Side-chain changes in a minibinder for a DUF2218 protein

The target is a DUF2218 domain-containing protein from Actinomycetaceae, possibly a single domain of it: MPYPTVSVAHVKTERPGRYAKQLASHMKKKIDTAYDPETNNGFLEFPNRGYCQLTAQTDTLVLRLEALAEEQAHLEHVIGIHLARFGVADQIKVSWERADGTAGDSCGPLTKEEVIAHRRAKEARMAAASA

The starting design is a 94-residue minibinder: MIEKMNLKEAREYKKILKKLIKTSSDYLREKISYKEAKKQYKYYIGQASDPKLYEEPYKLFLAGNVREALKLLIKLYQKASKREKKLEKEEKNQ

Backbone model:
Amino acid sequence: MPYPTVSVAHVKTERPGRYAKQLASHMKKKIDTAYDPETNNGFLEFPNRGYCQLTAQTDTLVLRLEALAEEQAHLEHVIGIHLARFGVADQIKVSWERADGTAGDSCGPLTKEEVIAHRRAKEARMAAASA
Amino acid sequence: MIEKMNLKEAREYKKILKKLIKTSSDYLREKISYKEAKKQYKYYIGQASDPKLYEEPYKLFLAGNVREALKLLIKLYQKASKREKKLEKEEKNQ
């Protein structure tokens, strides 16, 4: 059964397959994912929340997100911010276009300082949780 | 069973799986219609030496669950790639 919303992002990069593989590998710890560079296709499955199809094309990573209406903005951000962080050197920007014609979330490009600050904040949070 | 395939069988399996992955992806990306996707599924499976290998993803496709068919096809492709690499390594070591 399809989800009620659709968002598409066309991420410009000379390395679309590299970022697709990196994203799928990173998220595999939490959700069901795959990416195969020989077929240029993959997915991220957010159980009962959404599904993102990953397609590598010439100089573009195409992301097609299907999601519950209440999850759409959050999943757009989760996917986009991870790619923006992975692609600091390439100045990755992820801008979602929604099928209903409204503007979706936008992430990046990020600076090295922003990524370092995020890492330090995460490390502090994880250390406090362990204590 | 992928574990029992010889090298030729694994390579044919991957070739047809790759076609079905593209078909499913094109449908989900709204590049082709369901009718056109079904025509392509039938065509590629019809070229297979053992069409039963594709039965599960085809059943998902026919039920309209193309998203699940694509997920299964990608996972099968990756398993077939591992089988192929194992067989190629065994041939080089003999």

The site is mainly a face of the target's strands, where aromatic F43 and Y51 lie among polar N41 and Q53, acidic D32, D36 and E45, and basic R64. A target loop adds E38 and T39. The binder meets this surface chiefly with its first and fourth helices.

All structures and binding outcomes here are computed, and none comes from an experiment. Each mutant is built on and compared with the current lead, the best design so far.

Q: What does K14L/S25A/R29K do to the starting design?

A: It is predicted to bind far worse. L14 loses the salt bridge to target E38, A25 lacks the hydroxyl that hydrogen-bonds to target N41 and Q53, and K29 only grazes target T55, where arginine rested. Any of these losses could matter.

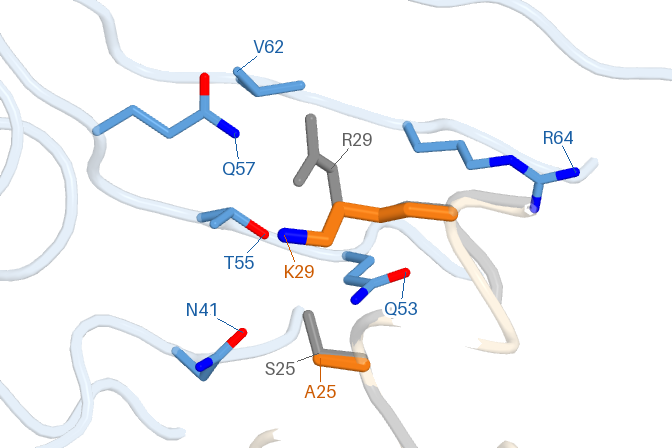
R29K and S25A near target N41, Q53 and T55, with old side chains gray, new ones orange and target residues blue. The close-ups each come from a single predicted structure, whose polar contacts are dashed; only those that persist from model to model count as bonds in the text.

Q: How does K75R/Q78M fare?

A: The calculation favors it, and it becomes the current lead. R75 keeps the salt bridge to target D32, while M78 stays against target D36 but gives up a hydrogen bond to the target's Y35 backbone. These contacts do not readily explain the gain.

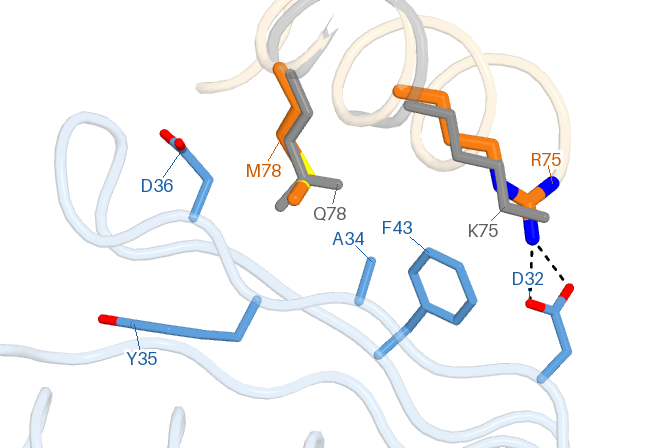
Q78M and K75R with target D32, Y35, D36 and F43.

Q: What about R29K/R75K?

A: Expect a much weaker binder. The restored K75 still pairs with target D32, but K29 hardly reaches target Q53 and T55. Arginine's broad, flat tip may suit that polar surface better, though neither replacement is tested alone.

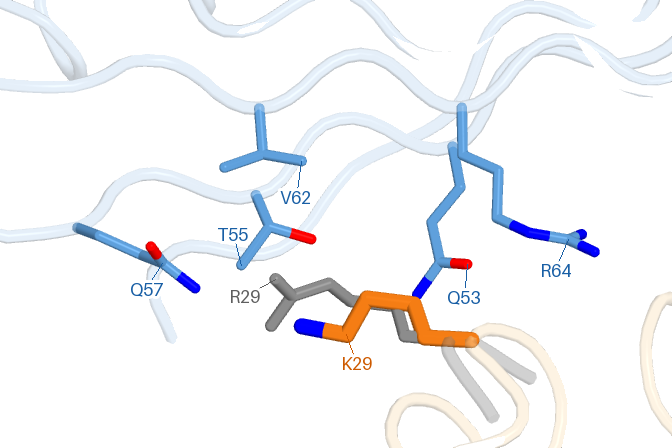
R29K beside target Q53, T55, Q57 and R64.

Q: What follows from E68T/R75M?

A: It is predicted to impair binding. T68 removes a negative charge near target E45, which looks helpful, but neutral M75 cannot pair with target D32. The lost salt bridge may outweigh the relief.

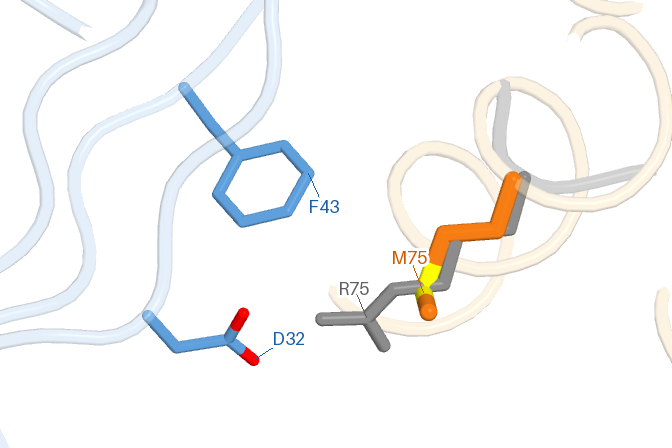
R75M near target D32 and F43.

Q: Does Y77R change anything?

A: Predicted binding stays about level, and the current lead stands. Arginine trades tyrosine's hydrogen bond to target E38 for a salt bridge to target D36, while binder K18 loses a hydrogen bond to the target backbone. The changes may roughly cancel.

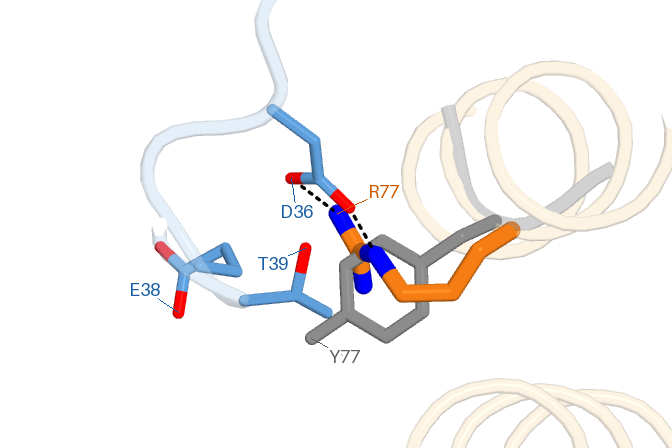
Y77R with target D36, E38 and T39.

Q: How does L28Q/I74V/R75P compare?

A: It is strongly disfavored by the calculation. Q28 keeps its backbone hydrogen bond to target R64 and adds a bond to target E66. However, the smaller V74 loses the snug fit against target N41 and G42. P75 drops the bridge to target D32, and proline may also disturb the fourth helix.

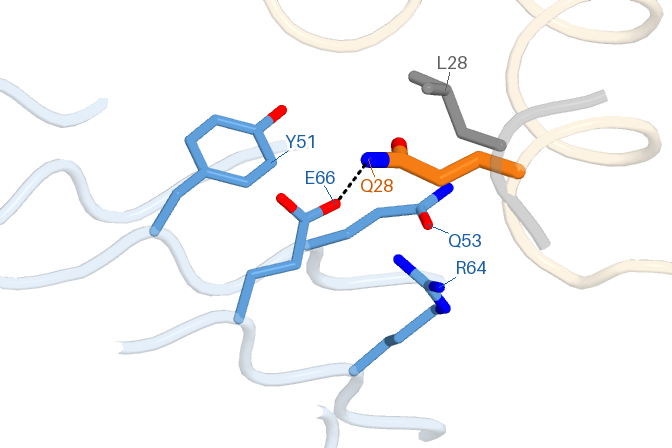
L28Q near target Y51, Q53, R64 and E66.

Q: What happens with E30Q/R67Q/K71E?

A: By the model, it is far less likely to bind, and it finds no reliable placement on the target. In the current lead, binder E30, R67 and K71 form salt bridges with target R64, E66 and E45, respectively. The replacements neutralize or reverse those charges, a plausible cause.

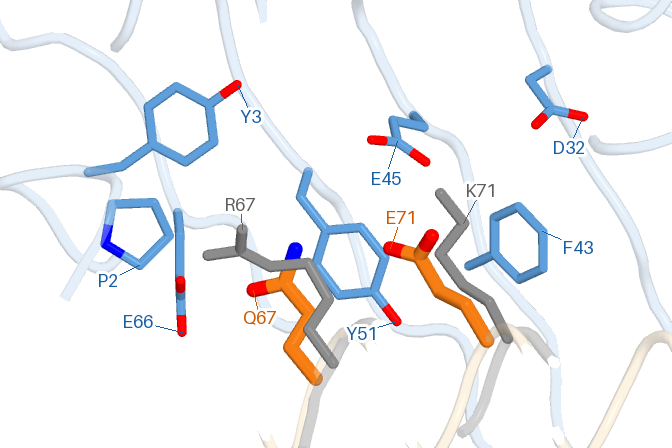
K71E and R67Q with target F43, E45, Y51 and E66.

Q: What is the effect of K18N/R67P/I74L?

A: The prediction is for much worse binding. N18 loses lysine's hydrogen bond to the target's E38 backbone, and P67 keeps touching target Y51 but loses target Y3 and E66. L74 extends its contact to target F43, so the other replacements are the likelier culprits.

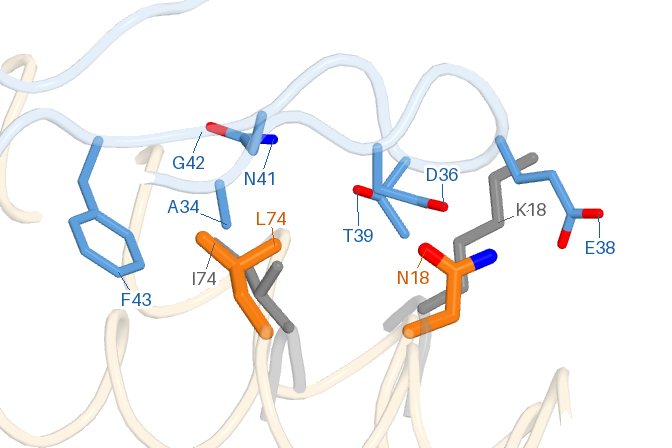
I74L and K18N near target E38, T39, N41 and F43.

Q: And I21N/R67M/K71E?

A: This is expected to be a far weaker binder, with no dependable bound arrangement. It removes the isoleucine lying against target T39 and N41, and the positive charges facing target E66 and E45. Repulsion between binder E71 and target E45 may contribute.

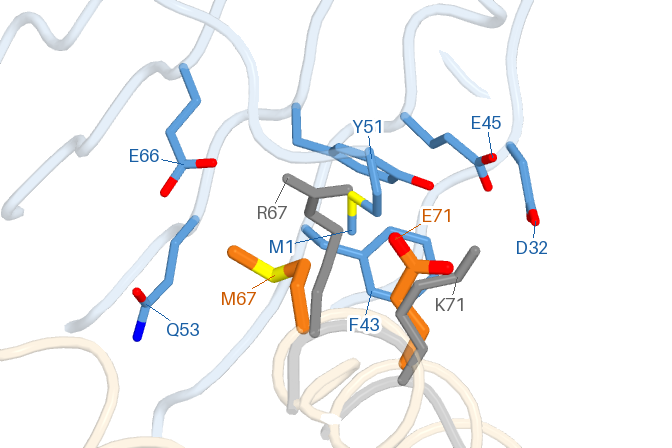
K71E and R67M with target F43, E45, Y51 and E66.

Q: Where does K14Y/S25N land?

A: The calculation heavily disfavors it. Y14 loses the bridge to target E38, although binder K85 picks one up. N25 hydrogen-bonds to target Q53 and T55 instead of N41 and Q53. Serine may fit better, but the contacts give no clear explanation for so large a drop.

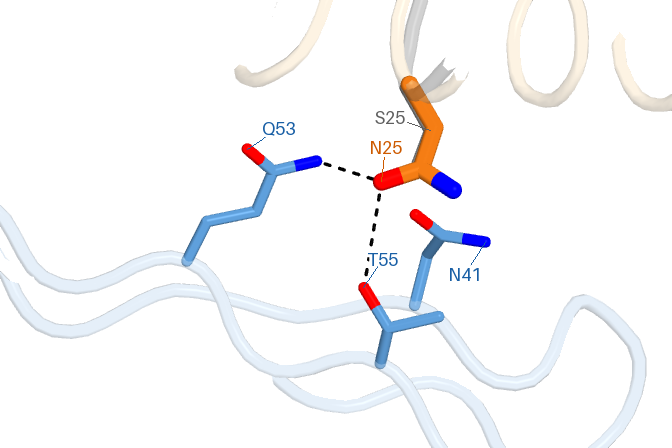
S25N beside target N41, Q53 and T55.

Q: What does E30A/M78Y bring?

A: It is predicted to impair binding severely. A30 cannot pair with target R64, and Y78 only brushes target D36. A rigid ring may settle here less easily than flexible methionine, though the lost bridge could also be responsible.

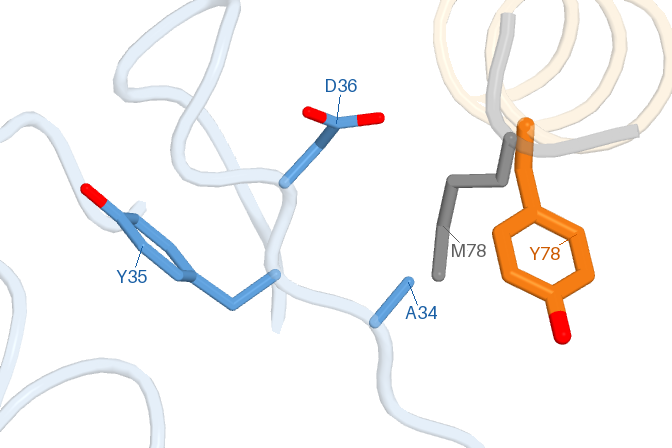
M78Y near target A34, Y35 and D36.

Q: How does R67E/K71R perform?

A: The model rates it much less likely to bind. E67 puts a negative charge beside target E66, turning attraction into likely repulsion. R71 still lies against target F43 and Y51, but despite its charge no longer forms the salt bridge to target E45.

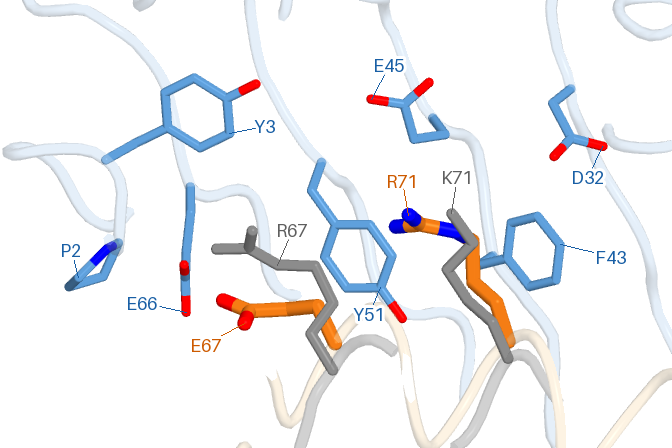
R67E and K71R with target F43, E45, Y51 and E66.

Q: What comes of K71L/R75Q?

A: A far weaker binder is expected. L71 covers target F43 and Y51, and Q75 touches F43 too, but the bridges to target E45 and D32 are gone. Covering the rings apparently cannot substitute for pairing with the neighboring acids.

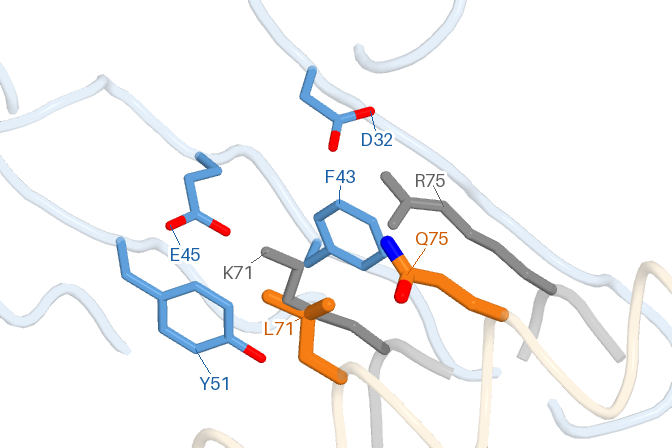
K71L and R75Q near target D32, F43, E45 and Y51.

Q: What about L28Y/R67N/R75Q?

A: Predicted binding is much worse. Y28 spreads across target Y51, Q53, R64 and E66, and both it and N67 hydrogen-bond to target E66. Yet the salt bridges to target E66 and D32 disappear, as does binder S25's bond to target Q53. The added contacts do not seem to compensate.

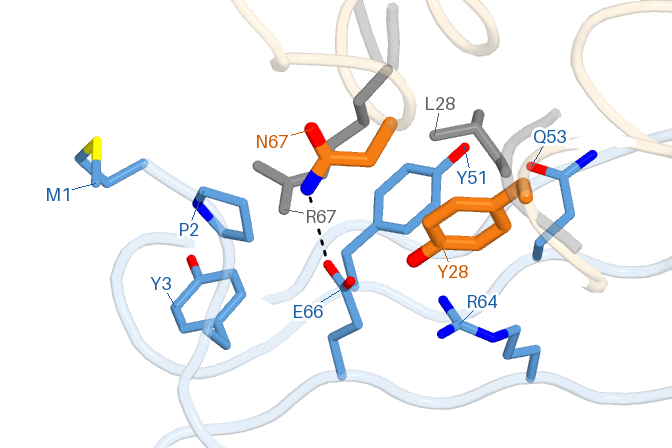
L28Y and R67N with target Y51, Q53, R64 and E66.

Q: What does L70Y do?

A: It is predicted to improve binding and takes over as the current lead. Leucine scarcely reaches target Y51 and Q53, whereas tyrosine lies against target N41 and Q53 and hydrogen-bonds to both. This lone replacement earns the credit, probably because a longer, hydroxyl-tipped side chain suits those amides.

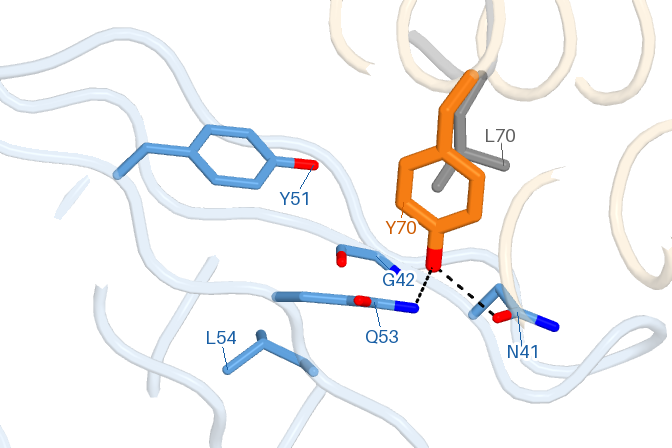
L70Y beside target N41, Y51 and Q53.

Q: How about N65E?

A: The calculation is essentially indifferent, so it is not carried forward. This binder loop position makes no lasting target contact with either side chain, which probably explains the tie.

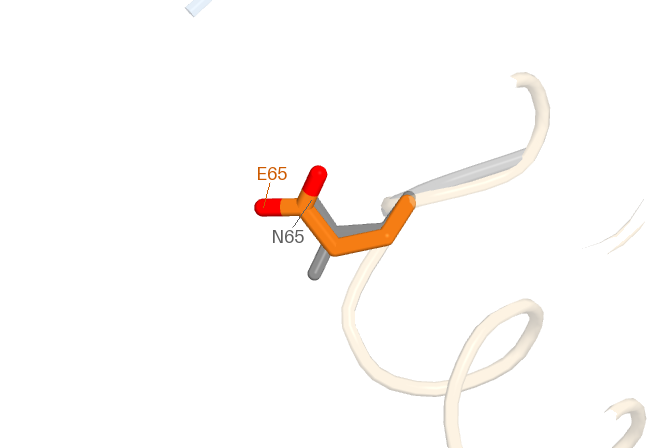
N65E, with no target residue near enough to be drawn.

Q: What results from K18H/K38E/Y77H?

A: It is expected to be a stronger binder and becomes the current lead. H18 stays against target T39, while H77 shifts the hydrogen bond from target E38 to D36. Binder S81 and K85 now engage target E38, though binder E84 brings a like charge close. The binder's own position 38, in its second helix, has no steady target contact before or after. No replacement can be credited separately.

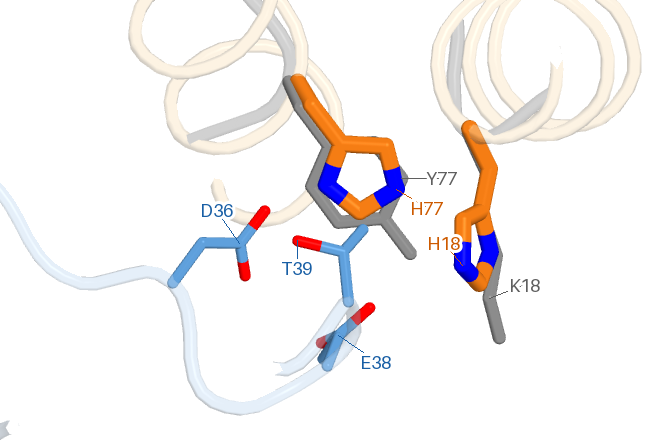
Y77H and K18H with target D36, E38 and T39.

That mutant is the best overall and is predicted to bind far better than the start, with a confidently modelled interface. It carries K18H/K38E/L70Y/K75R/Y77H/Q78M: MIEKMNLKEAREYKKILHKLIKTSSDYLREKISYKEAEKQYKYYIGQASDPKLYEEPYKLFLAGNVREAYKLLIRLHMKASKREKKLEKEEKNQ

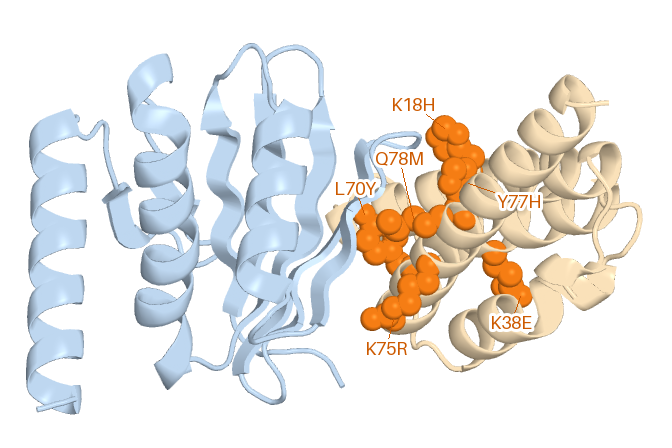
The final complex, with the target pale blue, the binder pale orange and side chains that differ from the start as orange spheres.

For this target, the predictions favor a binder that matches its charges and hydrogen-bonds to its amides. The clearest single lesson is tyrosine at binder position 70, reaching target N41 and Q53 alongside the small hydroxyl of binder S25. Around these, the favored designs place K71 across target F43 and Y51 to meet E45, R75 at target D32, K14 at target E38, and an acidic E30 at target R64. Binder R67 rests on target Y3 and Y51, with target E66 nearby.

Binder I21, I74 and M78 supply nonpolar contact around target N41, G42 and D36, while R29 lies on target Q53 and the L28 backbone bonds to target R64. Position 77 accepts several side chains able to bond to target D36 or E38, with histidine in the best design.

The predictions argue against acids at binder positions 67 and 71, uncharged residues at 14, 30, 67, 71 and 75, lysine at 29, and proline in the fourth helix. These warnings all come from combined replacements, so they describe patterns rather than isolated effects.